Recognition of a bacterial glyoxalase by a designed nanobody

The target was a bacterial glyoxalase with this sequence: MNFEKLVPNIFYVDITDGLIMFVDCLGFTIGHDEIKSDQPFCVLEKDGLRINLFENEALAKEHSPEFRLVTKNIKEVYRKVSKSYPEFLHPNLKEITLRSWGAKEFALKDKQLGIIIQHW

The starting binder was a nanobody (VHH) of 118 residues: QVQLQESGGGLVQAGGSLRLSCTTSGFSNDPIFMSWFRQAPGEEREFVGRITVSKGKLRYADSVKGRFTISRDNAKNTFYLQMNSLKTEDTAVYYCAALATGGVGKYWGQGTQVTVSS

Here is the predicted structure of the unmutated complex.
């Protein structure tokens, strides 16, 4: 049994908030785009990653996902977030921190989700 | 071709006011949001504020909250940054930026200088 991709579905009350996080802050690009429809949706892509982004209040209220983005450019990501998107720094891990298991990481948070930015 | 053009920069005394304009052209669809950034000499570009085009939601950097206001003209091609109670630390080149659908990402203007003298 083989799988080729993992593609998460991420739900926001307001899809624009997800575009700010993933496109404006994290540099994803918009692929398929139904953002201005009655049921807003888009596909986001970066570095071989793919995310489906939805506007759906009921599902957004039921889910608070957390995941990791692994990068070798953690200092560059931190500099951009701290200068241009400081509201996304998670108060419990707002600085690049060396963990006891060897990774450097910091965390992002918005109203919908958490993201750990991690470098090994 | 997509273009953003800032205007309205200049020299102003501390405590004064200035209004910047960002005129857009060449978009096939309205942008998703418009942002203002600024860059002081020797520093990295920093966020000032953002407006979402469809819902008019506003976000400001803490350093300018209460002093700066983003607005949109009834003509959908112009966005404004009203800067009040200016301080010398507001001295920078101010840029507008837009995120648009159907394209590659963000578009930037060339900037307009704001100088606040004591």
């Amino acid at each position: 049994m083989n799988f080729e991709k993992l593609v998460p579905n991420i739900f926001y009350v307001d899809i624009t908030d997800g575009l700010i996080m993933f496109v404006d802050c994290l540099g994803f690009t918009i692929g398929h785009d139904e953002i201005k429809s009655d049921q807003p949706f888009c596909v986001l892509e970066k570095d071989g990653l793919r995310i489906n982004l939805f506007e759906n209040e009921a599902l957004a209220k039921e889910h608070s996902p957390e995941f990791r983005l692994v990068t070798k450019n953690i200092k560059e990501v931190y500099r951009k977030v701290s200068k241009s998107y400081p509201e996304f720094l998670h108060p419990n891990l707002k600085e690049i921190t060396l963990r006891s298991w060897g990774a450097k990481e910091f965390a992002l948070k918005d109203k919908q989700l958490g993201i750990i930015i991690q470098h090994w | 071709q997509v273009q953003l053009q800032e205007s309205g920069g200049g020299l102003v005394q501390a405590g004064g006011s200035l209004r910047l304009s960002c005129t857009t052209s060449g978009f096939s669809n309205d942008p998703i949001f418009m942002s203002w950034f600024r860059q002081a000499p020797g520093e990295e570009r920093e966020f000032v504020g953002r407006i979402t085009v469809s819902k008019g939601k506003l976000r400001y950097a803490d350093s300018v909250k209460g002093r700066f206001t983003i607005s949109r003209d009834n003509a959908k091609n112009t966005f404004y940054l009203q800067m009040n109670s200016l301080k010398t630390e507001d001295t920078a080149v101010y840029y507008c930026a837009a995120l648009a659908t159907g394209g590659v990402g963000k578009y930037w203007g060339q900037g307009t200088q704001v100088t606040v003298s004591s």

Residues are numbered sequentially along each chain, without an antibody numbering scheme. All structures and effects on binding were computed, and none was measured.

The site centred on a helical surface of the target, where T16, L19, I20 and V23 lay beside the acidic D24. In the starting model, binder I32 and F33 of CDR1, R50 and T52 of CDR2, and L99 of CDR3 covered this largely nonpolar patch. Salt bridges surrounded it, joining binder K55 to target D14, K57 to D14 and D17, R59 to E87, K106 to D24, and framework E44 to R79. Each variant was made from the best design so far, called the reference, and compared with it.

1. The change F33W in CDR1 was predicted to be harmful. The phenylalanine had rested against target I20 and D24, and with tryptophan the binder could not be placed with confidence. The larger indole may have been too wide for the space against the helix.

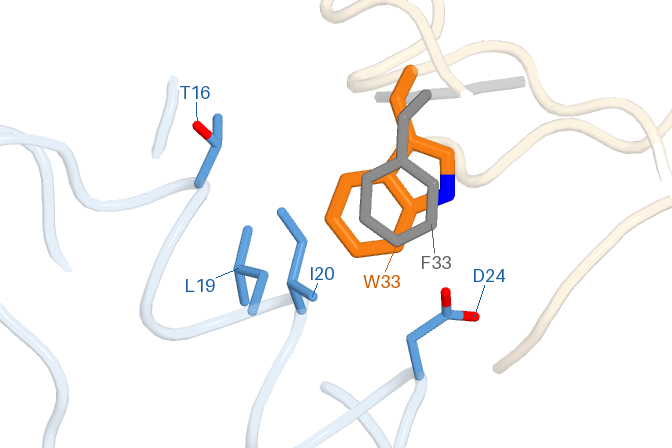
The F33W change is shown with target T16, L19, I20 and D24, with the old side chain in gray, the new one in orange and target residues in blue. The close-ups each come from a single predicted structure, whose polar contacts are dashed; a bond that most other predictions lack is treated as absent in the text.

2. With D30Q in CDR1 and K55M in CDR2, predicted affinity fell. Binder D30 had formed a backbone hydrogen bond to target K36, and binder K55 a salt bridge with target D14. No reliable binding geometry emerged. Methionine resembles lysine in length but cannot form an ion pair, a plausible cost, although either change could have been responsible.

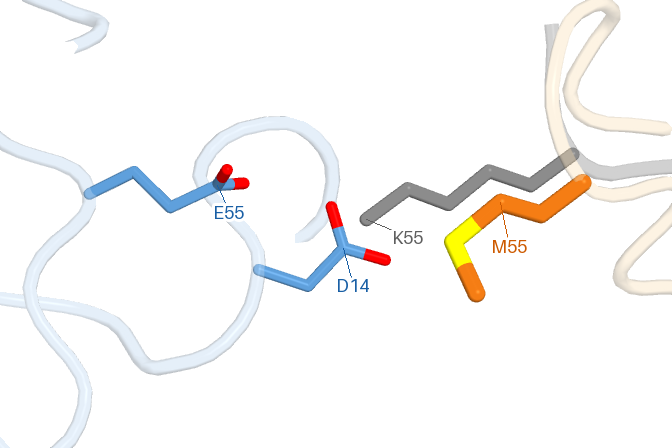
The K55M change is shown with target D14 and E55.

3. A variant combining D30W and F33R in CDR1 with K55H in CDR2 was expected to be a weaker binder. The original residues had engaged target K36, the I20 and D24 pair, and D14, respectively. With all of these positions altered and the new complex poorly defined, the loss could not be assigned to one change.

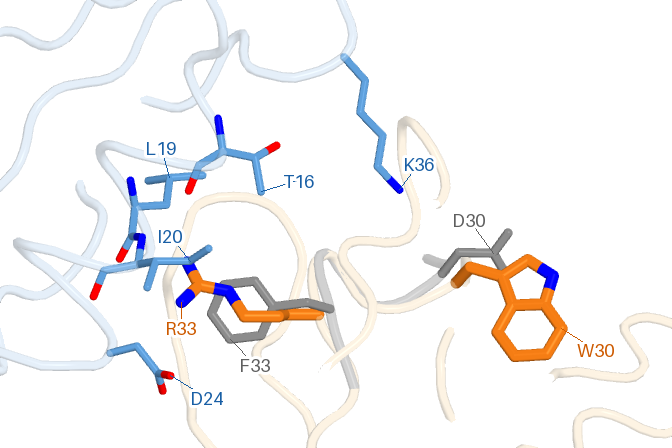
F33R and D30W are shown with target T16, L19, I20, D24 and K36, with the variant laid onto the reference pose.

4. When F33R was made alone, the modelled interface deteriorated. Arginine might in principle have paired with target D24, but no dependable pose supported this. The likely cost was exchanging an aromatic ring for a flexible, charged group beside the nonpolar target I20.

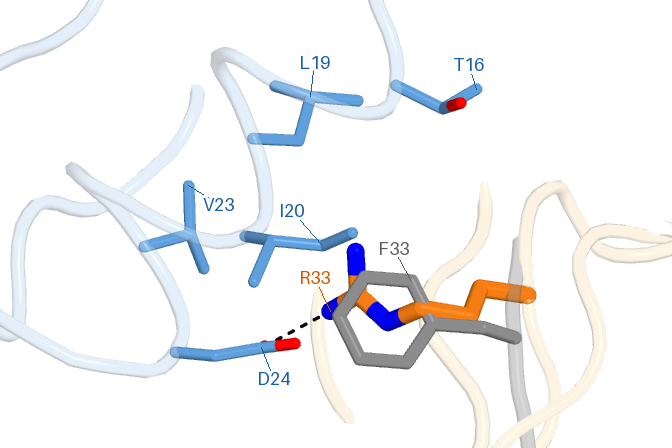
The F33R change is shown with target T16, L19, I20, V23 and D24.

5. The CDR2 changes K55A and R59L were together expected to reduce affinity. Binder K55 had paired with target D14, while binder R59 had both lain against target E87 and formed a salt bridge with it. Neither replacement could complement a carboxylate, which may explain why the binder's position became uncertain. Their separate effects were unresolved.

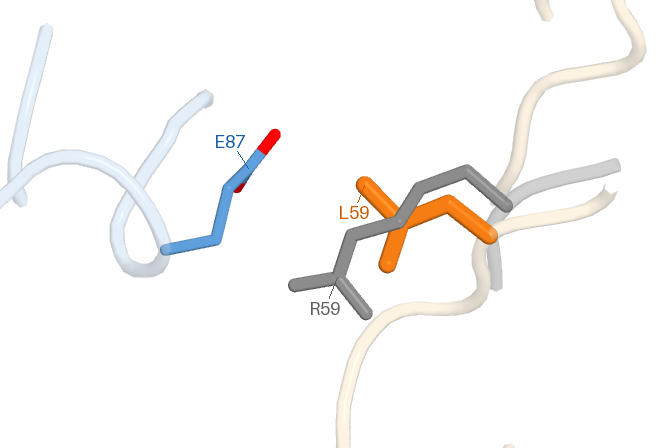
The R59L change is shown with target E87.

6. G102F in CDR3 lowered predicted affinity. The glycine had only grazed target D33, and the variant had no well-defined placement. A bulky ring may have been unwelcome beside that acid, or the loop may have needed the backbone freedom of glycine.

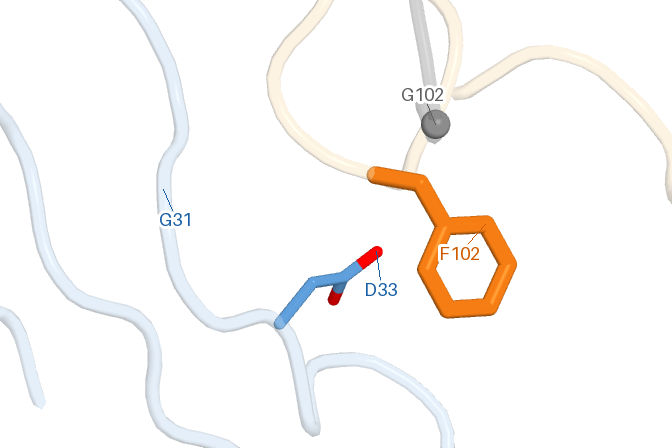
The G102F change is shown with target G31 and D33.

7. The combination of F33Y, K55N and K106P, one change in each CDR, was predicted to be harmful. It altered the ring facing target I20 and D24 and removed the lysines paired with target D14 and D24. Proline could also have distorted CDR3. The resulting model was too uncertain to read, and it gave no verdict on any single change.

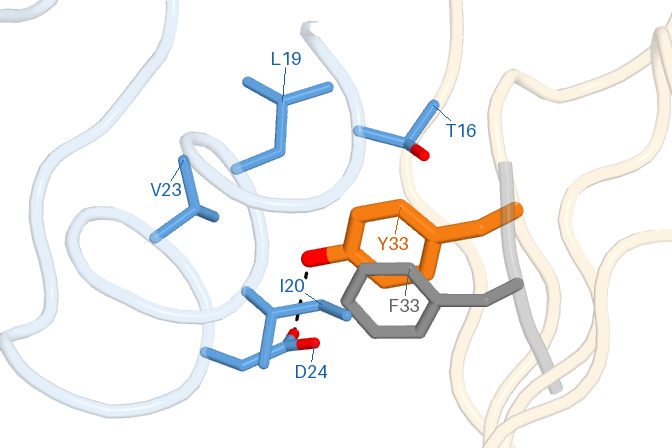
The F33Y change is shown with target T16, L19, I20, V23 and D24.

8. N29S in CDR1 was expected to enhance affinity. The asparagine had scarcely reached target K36, whereas serine formed a hydrogen bond to it. Elsewhere, binder F33 gained packing against target T16, and binder K55 against target D14. The smaller polar side chain may have let the loops settle closer. This variant became the reference.

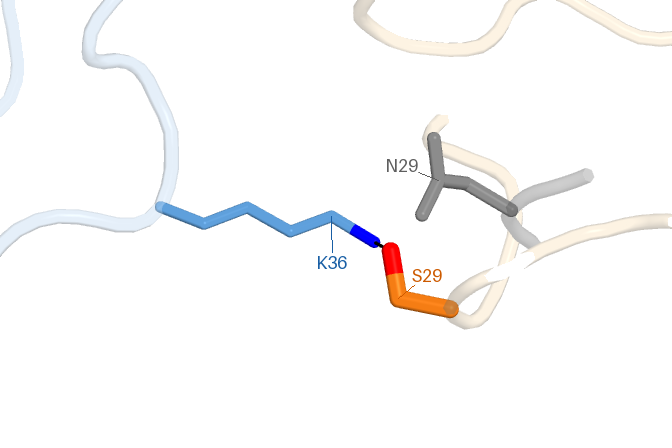
The N29S change is shown with target K36.

9. With T101V in CDR3, the modelled interface deteriorated. Valine lay against target D33 and I35 as threonine had, although binder F33 lost its contact with target T16. The two side chains are similar in shape, so the threonine hydroxyl may have suited the neighbouring carboxylate better than a methyl group did.

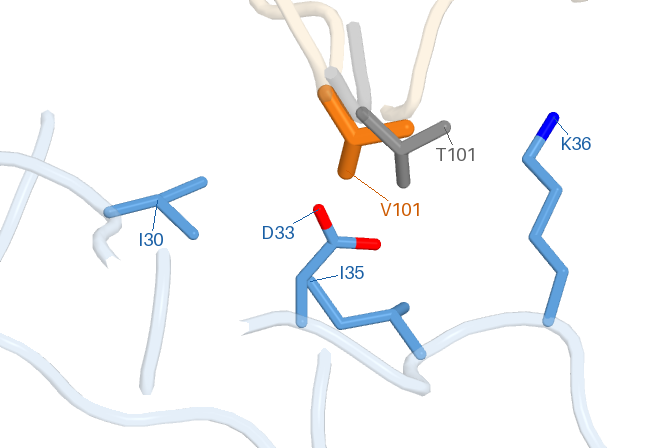
The T101V change is shown with target I30, D33, I35 and K36.

10. When F33Y in CDR1 was paired with G103Q in CDR3, predicted affinity rose. The tyrosine gave up contact with target T16, stayed against L19, I20 and D24, and added a hydrogen bond to D24. Binder position 103 made no persistent contact before or after. The surroundings also shifted: binder I32, L99 and V104 gained packing against target T16, L19 and I30, respectively. Binder S29 lost its hydrogen bond, and binder K55 and L99 their packing against target D14 and V23. The new hydroxyl was an attractive explanation, but an effect of glutamine on the loop could not be excluded. Both changes passed into the reference.

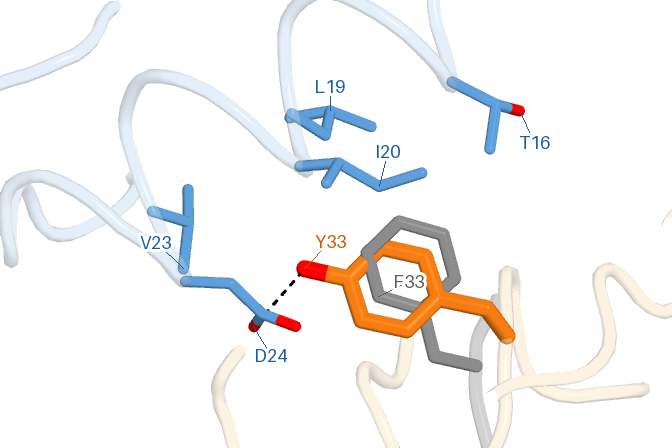
Target T16, L19, I20, V23 and D24 are drawn around the F33Y change.

11. A variant carrying D30S in CDR1, T52Q in CDR2 and L99P in CDR3 was expected to be a much weaker binder. In the reference, binder D30 had made a backbone hydrogen bond to target K36, T52 had touched target T16, and L99 had covered target L19 and I30. No convincing complex was obtained. Proline could have both removed nonpolar packing and bent CDR3, though the other changes may have contributed.

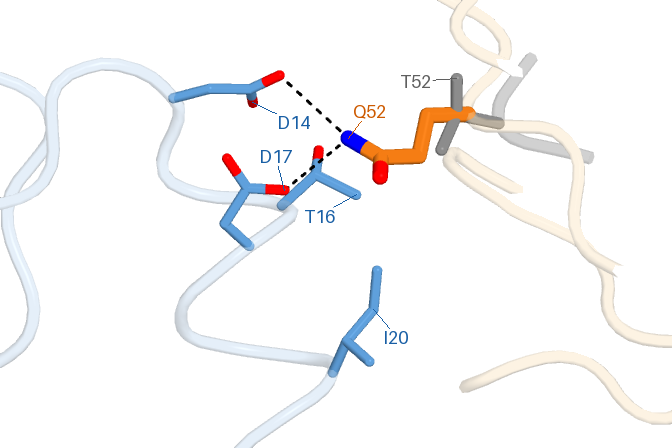
The T52Q change is shown with target D14, T16, D17 and I20.

12. With R59Y in CDR2, predicted affinity fell sharply. The arginine's packing and salt bridge with target E87 gave way to a hydrogen bond to target D17 and packing against I20. Binder S29 regained its bond to target K36, and binder E44 packed against target R79. However, binder Y33 lost contact with target L19, L99 with target I30, and F47 lost its backbone hydrogen bond to target S84. The new contacts apparently could not repay the loss of the ion pair and the disturbance around it.

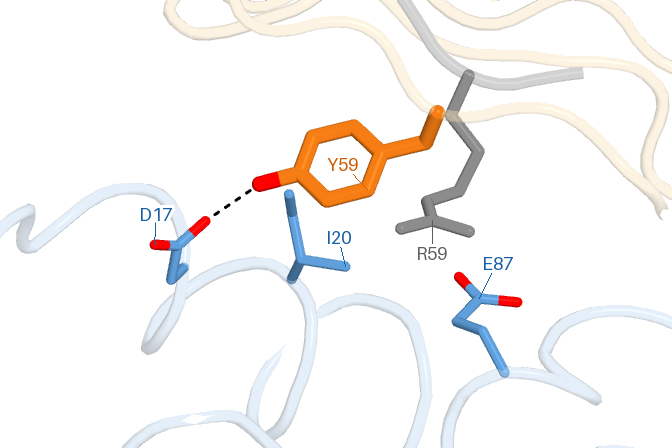
The R59Y change is shown with target D17, I20 and E87.

13. T101V, now made in the reference containing Y33 and Q103, was predicted to be harmful. Either side chain lay against target D33, I35 and K36, while a salt bridge between binder framework E43 and target K83 disappeared. The local contacts did not explain the result, but its recurrence in a different background suggested a preference for the hydroxyl among these charged neighbours.

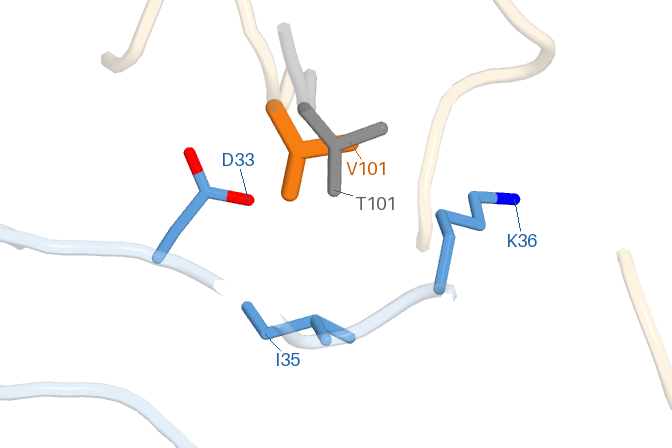
The T101V change is shown with target D33, I35 and K36.

14. S54K in CDR2 was predicted to be harmless, leaving modelled affinity about the same. Neither serine nor lysine engaged the target consistently, so the added charge probably faced solvent. The change was not carried forward.

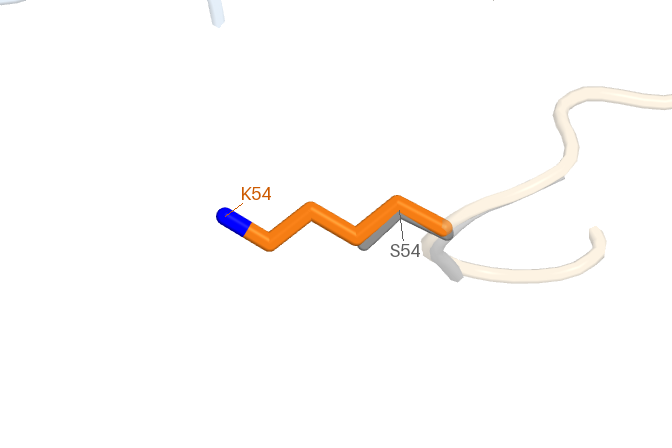
The S54K change is shown, with no target residue near enough to be drawn.

15. K106V in CDR3 was expected to reduce affinity greatly. The lysine had formed a salt bridge with target D24, and the valine variant lacked a trustworthy bound arrangement. Because this change stood alone, it pointed to the importance of the lysine, most likely through its charge and reach, neither of which valine could supply.

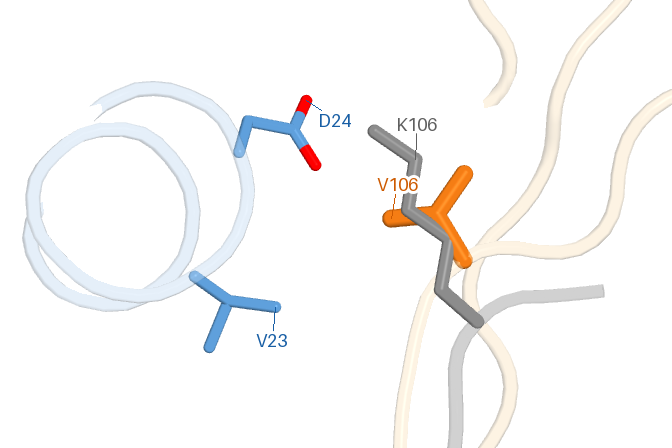
The K106V change is shown with target V23 and D24.

16. With T52I and K57E in CDR2 and V104K in CDR3, the modelled interface improved. Isoleucine kept the threonine's contact with target T16 and extended to I20, as suited a larger nonpolar side chain. Binder K57 had paired with target D17 but also lain near the like charge of target K111, whereas glutamate made no lasting contact. At binder position 104, packing against target I30 and D33 was replaced by a hydrogen bond between the binder backbone and that of I30, a strand residue. Binder Y33 exchanged contact with target L19 for T16, and binder K106 added packing against target D24. Fuller packing, relief of repulsion and backbone pairing could each have helped. All three changes were kept.

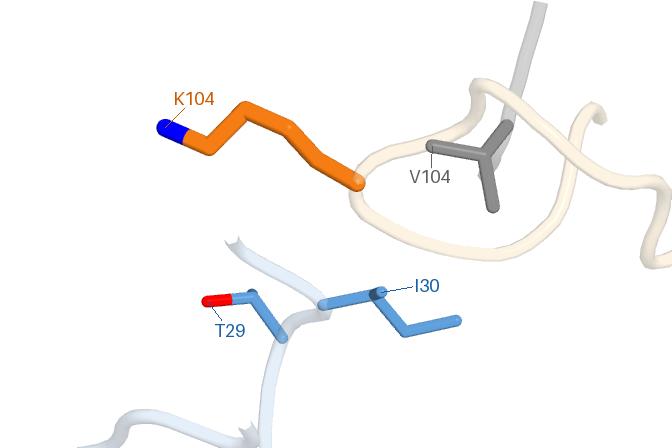
V104K is shown with target T29 and I30, with the previous binder laid onto the new pose.

Variant 16 was the best design overall and was expected to be a much stronger binder than the starting nanobody. It carried N29S, F33Y, T52I, K57E, G103Q and V104K.

Its sequence was: QVQLQESGGGLVQAGGSLRLSCTTSGFSSDPIYMSWFRQAPGEEREFVGRIIVSKGELRYADSVKGRFTISRDNAKNTFYLQMNSLKTEDTAVYYCAALATGQKGKYWGQGTQVTVSS

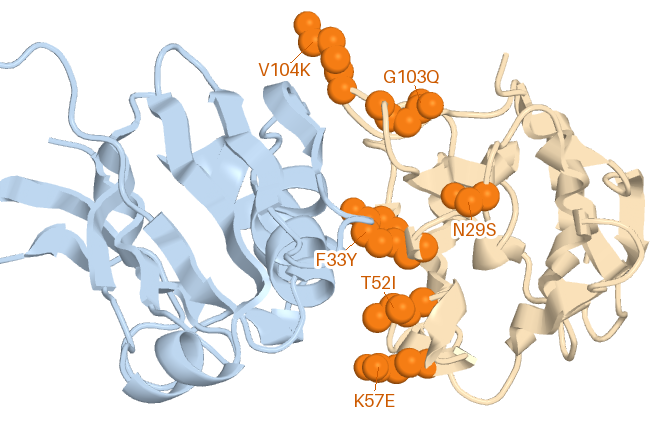
The final complex is shown with the target in pale blue, the binder in pale orange and the side chains that differ from the start as orange spheres.

Against this target, the predictions favoured nonpolar cover for the helical T16, L19 and I20, supplied by binder I32, Y33, I52 and L99, with R50 alongside. The best design held target D24 through both a hydrogen bond from binder Y33 and a salt bridge from binder K106, although tyrosine at 33, like isoleucine at 52, was never tested alone. Around this centre it matched charges, pairing binder R59 with target E87, K55 with D14, and framework E43, E44 and E46 with target R79 and K83. CDR3 added backbone hydrogen bonds from G102 to target D33 and from K104 to target I30.

Among single changes, the predictions most strongly favoured keeping the long, positive side chains of binder R59 and K106, where tyrosine and valine, respectively, were very costly. They also favoured serine at binder position 29, even though its hydrogen bond did not persist. They argued against tryptophan or arginine at binder position 33, valine in place of the polar T101, and phenylalanine in place of the small, flexible G102.